The target is a cell division protein, or one domain of it: MKNYENDVTLEEMSYELELATLGMLYYAGVKKELVNVAFDRYIDVIDDVLEGSDASGVDEVIAVVEYMKKNYPELFK

The starting nanobody, numbered sequentially along the chain: QLQLVESGGGLVQAGGSMRLSCAASRNIIFFSMGWHRQAPGKQRELVAKIAGTKTDYADSVKGRFTISRDNTKNTVYLQMNSLKVEDTAVYYCAAQNLLTKLSYWGQGTQVTVSS

Predicted starting complex, target first:
């Protein structure tokens, strides 16, 4: 019997989270061709944005994206 | 699945320079990419890492080593200048997925600095 390894499942879930994250940026208004650049900016600013915020849950993501709209308007439609 | 392959290691005289490369099997934007090293008889230590546009370095290499990446080539580099004998180690490319925290490691490349 061949056992299915947990590492393969976690890698598949990682890929799905990556795609879902890019999809979120796209539907938030990021130009499709710039979603990867936008992800870099998201990572660059997330800690600083959330340090100054009481946001929790989905509002954390909203706060970061709203910051990006203000500071990186060239990424958005 | 992320695979990492290091290259560029070898023998170099103290004071010299060397550039290591790490080729990834897919895009690396979702990863914190880094270089670790392990000298004989010592524990593996972080040398440099990059996530987004931010970099971080071990104190022992600041000012001498520079990490960079080219996302279009899925490649991370370590430029090592002013090499010292104590920089002799196996250098490993490492990646950590920023969303899941899963880690991936290369096979390592030997760097030997002779006096």
């Amino acid at each position: 019997m061949k056992n299915y390894e947990n590492d393969v499942t976690l890698e598949e879930m990682s890929y799905e989270l990556e795609l879902a994250t890019l999809g979120m940026l796209y539907y938030a208004g990021v130009k499709k061709e710039l979603v990867n650049v936008a992800f870099d900016r998201y990572i660059d600013v997330i800690d600083d944005v959330l340090e100054g915020s009481d946001a929790s849950g989905v509002d954390e993501v909203i706060a970061v994206v709203e910051y990006m709209k203000k500071n990186y308007p060239e990424l958005f439609k | 699945q992320l695979q990492l392959v290091e290259s560029g290691g070898g023998l170099v005289q103290a004071g010299g320079s060397m550039r290591l490369s790490c080729a990834a099997s897919r895009n690396i934007i979702f990863f914190s990419m880094g270089w670790h090293r392990q000298a004989p008889g010592k524990q593996r230590e972080l040398v440099a890492k990059i996530a987004g546009t931010k970099t971080d370095y071990a104190d022992s290499v600041k000012g001498r080593f520079t990490i960079s990446r080219d996302n279009t080539k899925n490649t991370v580099y370590l430029q090592m200048n002013s090499l010292k004998v104590e920089d002799t180690a196996v250098y490993y490319c490492a990646a950590q997925n920023l969303l899941t925290k899963l880690s991936y490691w290369g096979q390592g490349t030997q760097v030997t600095v002779s006096s």

All structures and effects here come from comparing computed predictions, and none is measured.

The first mutant is F30->H/L99->W, and this pair of changes is predicted to strongly disfavor binding. In the starting design, which is the baseline, F30 in CDR1 rests against target E18, L22 and F39, while L99 in CDR3 meets target L17, E18 and F39. The mutant has no reliable docked position. Histidine may be too polar for this patch, or tryptophan too bulky, but the two effects can't be separated here.

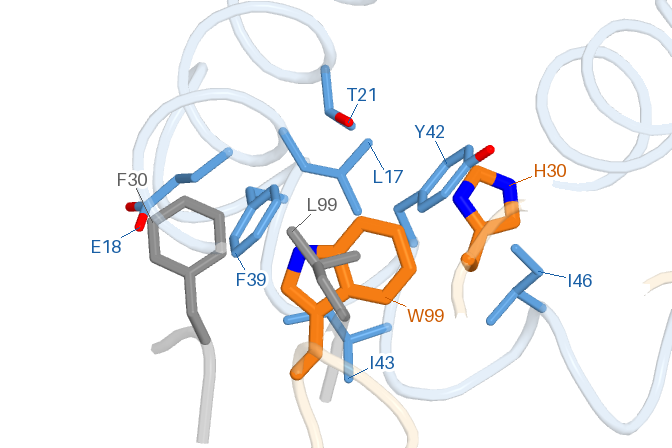
F30->H/L99->W near target L17, E18 and F39, with old side chains in gray, new ones in orange and target residues in blue. Dashes in these pictures mark polar contacts in a single prediction; only those that persist from model to model count as bonds in the text.

With I29->F, predicted affinity falls far below the baseline. The CDR1 isoleucine lies against target N36 and F39, and with phenylalanine there the binder can't be placed with confidence. Both side chains are hydrophobic, so the likely problem is the size and shape of the rigid ring.

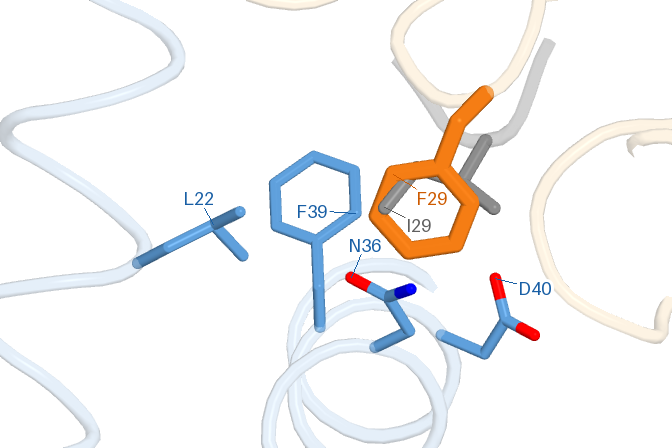
I29->F beside target L22, N36, F39 and D40.

Try I29->V, and modelled binding holds about steady. Valine keeps the contact with target N36 but no longer reaches F39, while the binder's F30 picks up target T21. This position seems to accept a smaller branched side chain much more readily than a ring. With no clear gain, I29 stays.

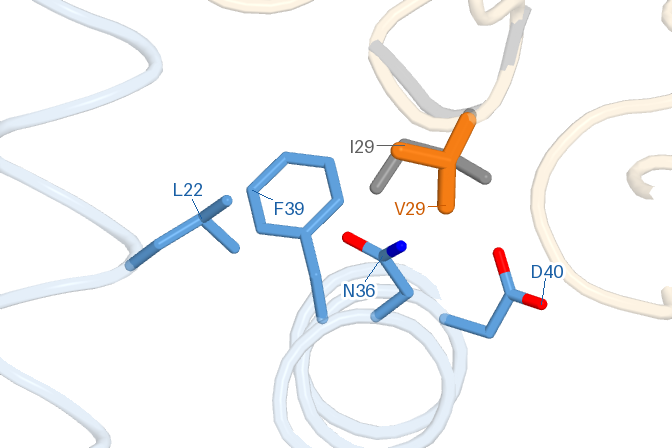
I29->V with target L22, N36, F39 and D40 around it.

The binder bearing G52->E/Y104->I is expected to stick far worse than the baseline. G52 in CDR2 only grazes target D40, I43 and D44, and Y104 in CDR3 leans on target E11. No convincing complex emerges for the mutant. A glutamate beside two aspartates could bring both crowding and repulsion, though losing the tyrosine may also contribute.

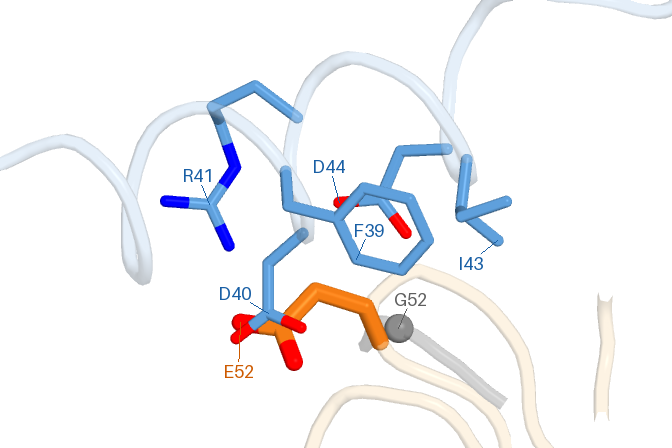
G52->E laid onto the baseline pose, near target D40, I43 and D44.

T53->D in CDR2 heavily disfavors binding in the prediction. Threonine sits against target D44 and hydrogen bonds to it through both backbone and side chain. Aspartate replaces the hydroxyl donor with a negative charge facing another negative charge, which probably explains why the binder finds no dependable fit.

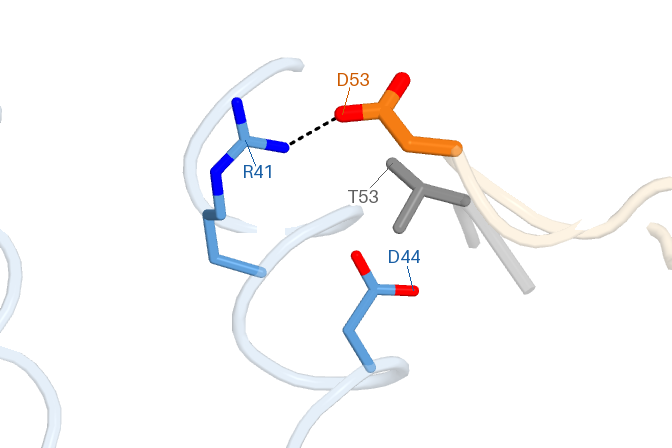
T53->D next to target R41 and D44.

For F30->K/L102->F, computed affinity is greatly diminished. The binder gives up the ring that covers target E18, L22 and F39, along with the CDR3 leucine that touches target L10, and its placement becomes uncertain. Lysine could in principle pair with target E18, but it is a poor partner for the hydrophobic residues alongside. Either change could be responsible.

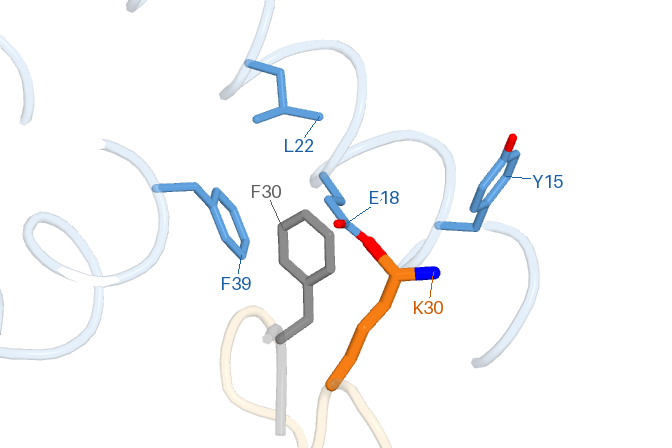
F30->K among target Y15, E18, L22 and F39.

Put in T53->K, and predicted binding stays roughly level. Lysine still lies against target D44 and keeps the backbone hydrogen bond, but it loses the side-chain bond and brings a positive charge close to target R41. Elsewhere, binder N71 gains a hydrogen bond to target D40. The threonine hydroxyl thus looks dispensable, which points to negative charge as the trouble with aspartate. The baseline keeps T53.

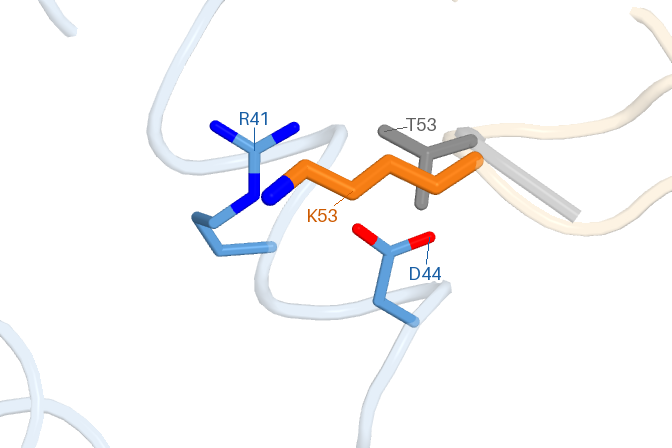
T53->K alongside target R41 and D44.

The mutant carrying G52->K is predicted to hold the target much more weakly than the baseline. A positive charge near target D40 and D44 sounds attractive, yet the glancing contacts of glycine give way to no trustworthy pose at all. The loop may need the clearance or backbone flexibility that glycine provides.

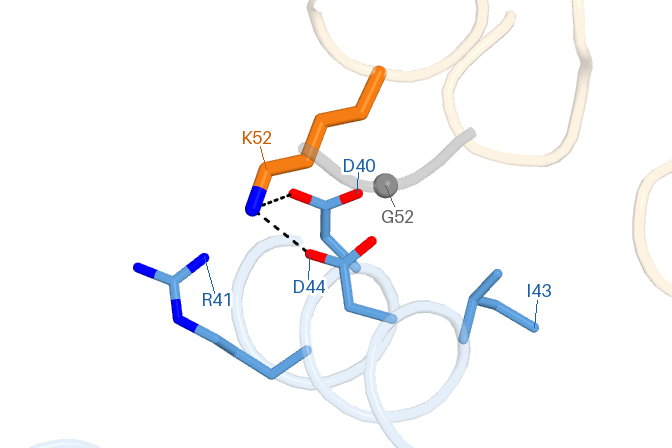
G52->K facing target D40, R41, I43 and D44.

G52->Y at the same CDR2 position disfavors modelled binding. Tyrosine puts a ring where glycine just brushes target D40, I43 and D44, and again the complex is poorly defined. The loss is plain but smaller than with lysine, so bulk alone doesn't set the penalty, and the contacts don't explain the difference.

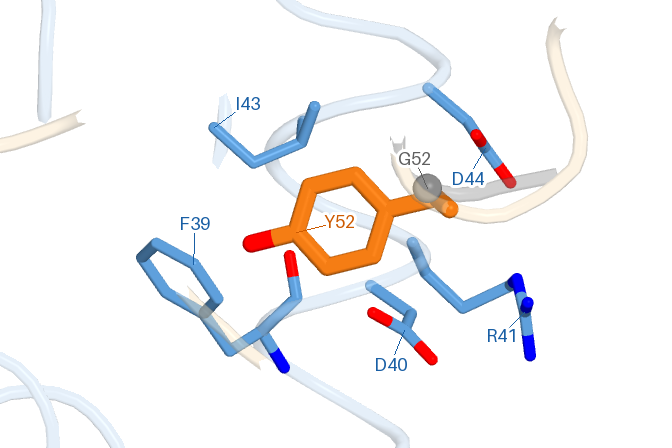
G52->Y overlaid on the baseline pose, with target F39, D40, I43 and D44.

With F30->Y, expected affinity ends up far below the baseline. The only addition is a hydroxyl on the ring that meets target E18, L22 and F39, yet the binder no longer docks convincingly. This single change shows that position 30 is sensitive by itself. Plausibly the hydroxyl lacks room, or would be buried without a hydrogen-bond partner.

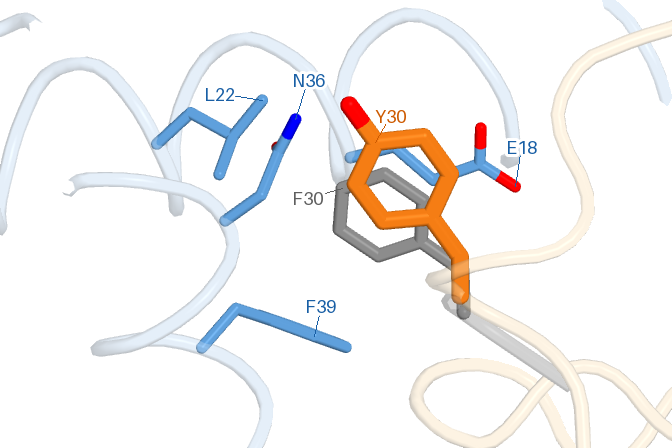
F30->Y near target E18, L22, N36 and F39.

Swap in T100->V, and binding is about unchanged, per the model. The CDR3 threonine both touches and hydrogen bonds to target S14. Valine has nearly the same shape and keeps the contact without the bond, while binder L102 gains a contact with target E11. That hydrogen bond appears optional, but the change isn't carried forward.

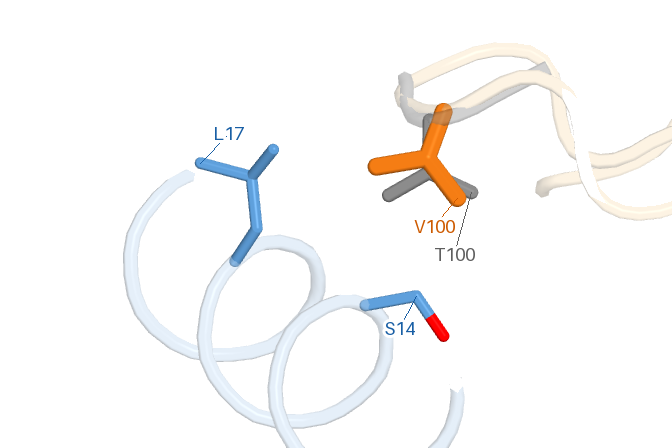
T100->V beside target S14 and L17.

A binder with G52->Q is computed to stick far less well than the baseline. Glutamine adds a long, neutral side chain where glycine skims target D40, I43 and D44, and no clear binding position results. Since an uncharged residue also fares badly, space or loop geometry is a likelier cause than charge.

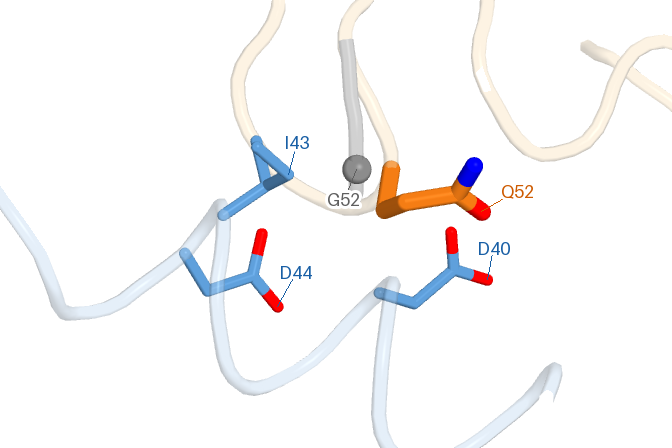
G52->Q placed on the baseline pose, by target D40, I43 and D44.

Together, T53->D/T100->V are predicted to weigh heavily against binding. The two threonines hydrogen bond to target D44 and S14, respectively, and the mutant can't be reliably positioned. Here the single mutants help: T100->V alone is about neutral and T53->D alone is very costly, so the aspartate is the probable cause.

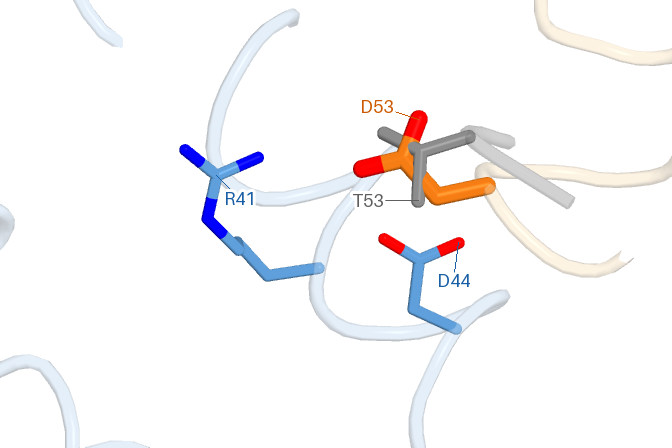
The T53->D change of this pair, with target R41 and D44.

For N97->H, predicted affinity is greatly improved over the baseline. The CDR3 asparagine hydrogen bonds to target E18. Histidine keeps that bond and also settles against target S14 and E18, so its ring seems to add surface contact while preserving the polar interaction. Around it, binder F30 gains target T21, while binder L99 loses target E18 and binder Y104 loses target E11. This mutant becomes the baseline.

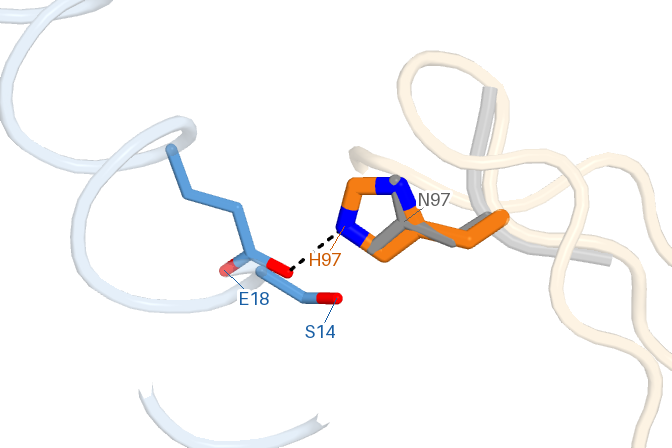
N97->H with target S14 and E18.

Try G52->R on this baseline, and modelled binding drops sharply. Arginine could in theory form salt bridges with target D40 or D44, which glycine hardly reaches, but no credible complex appears. As with lysine, complementary charge apparently can't make up for putting a long side chain here.

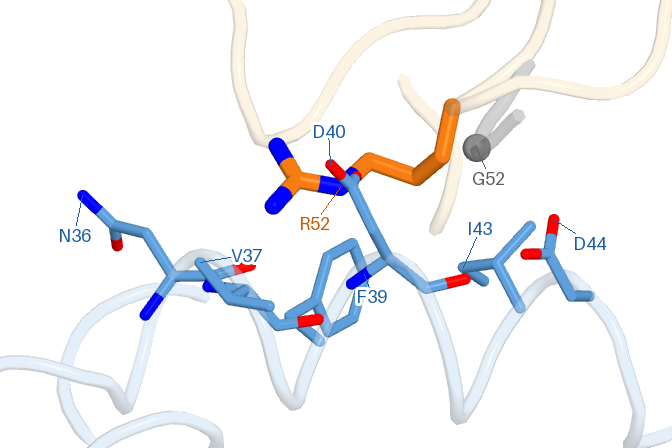
G52->R superimposed on the baseline pose, near target N36, D40, I43 and D44.

The binder bearing R26->F/K101->G is predicted to stick better than the baseline. R26 in CDR1 gives up a salt bridge with target E18, and the phenylalanine makes no lasting contact. Position 101 in CDR3 has no consistent contact before or after. Binder L2 takes over from Q1 against target E11, with the loss of Q1's backbone hydrogen bond. Binder L99 firms up its contact with target F39, and binder F30 lets go of target T21. These shifts don't really explain the gain, and neither change can take the credit alone. Both join H97 in the baseline.

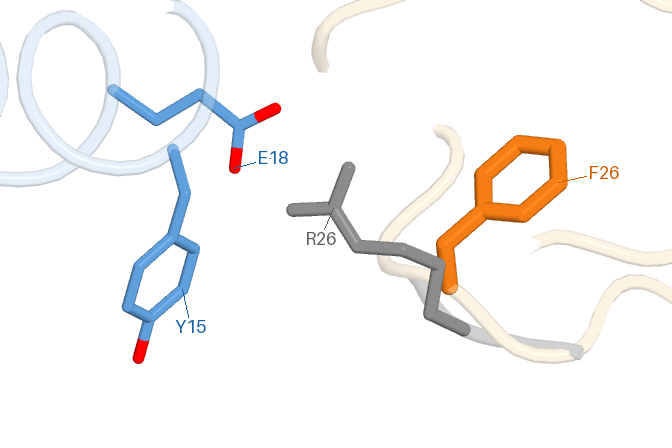
R26->F near target Y15 and E18.

T100->D in CDR3 has a roughly neutral influence on computed binding. Aspartate keeps the hydrogen bond to target S14 but loses the close packing, the reverse of what valine does. Either interaction seems to be enough, and a negative charge is tolerated beside this neutral serine. T100 stays.

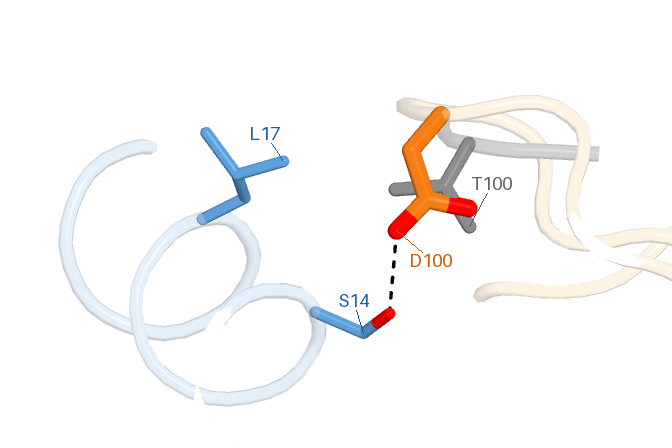
T100->D next to target S14 and L17.

With F30->N, predicted affinity is far lower than the baseline's. A small amide replaces the ring lying on target E18, L22 and F39, leaving the binder without a well-defined pose. Every replacement tried at position 30 is more polar than phenylalanine, which suggests that this patch needs nonpolar cover.

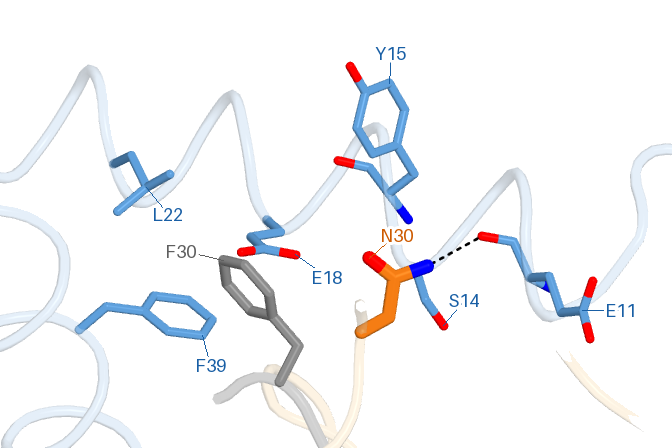
F30->N among target Y15, E18, L22 and F39.

The best design of the series carries R26->F/N97->H/K101->G. It is predicted to bind far better than the start, with moderate confidence in the modelled interface.

Its sequence is: QLQLVESGGGLVQAGGSMRLSCAASFNIIFFSMGWHRQAPGKQRELVAKIAGTKTDYADSVKGRFTISRDNTKNTVYLQMNSLKVEDTAVYYCAAQHLLTGLSYWGQGTQVTVSS

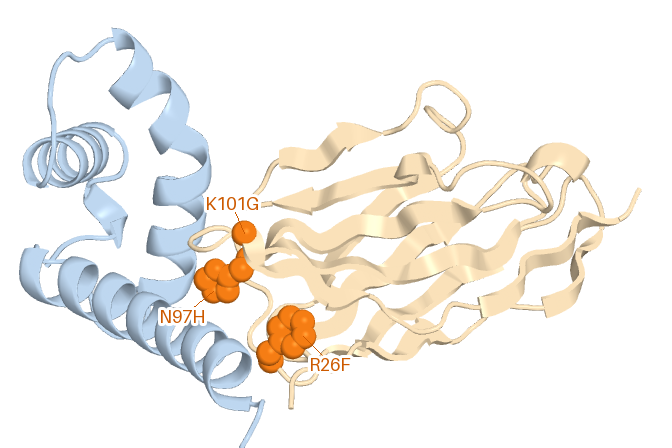
The whole final complex, with the target in pale blue, the binder in pale orange and side chains that differ from the start as orange spheres.

Against this helical surface, the predictions favor a hydrophobic center with polar partners for the acidic residues around it. The center uses binder F30 on target L22 and F39, a modest branched residue (isoleucine or valine) at binder position 29 by target N36, binder L98 on target I43, and binder L99 on target L17 and F39. Histidine is preferred over asparagine at binder position 97, where it both packs against and hydrogen bonds to target E18. Binder T53 and K54 hydrogen bond to target D44, and the framework's R69 pairs with target D40, although K54, R69 and L98 are never varied.

On the binder, position 100 accepts threonine, valine or aspartate, position 53 accepts threonine or lysine, and F26 with G101 is favored as a pair for reasons that remain unclear. The changes the predictions advise against are a more polar residue at 30, phenylalanine at 29, aspartate at 53, and a long or bulky side chain in place of G52, whatever its charge.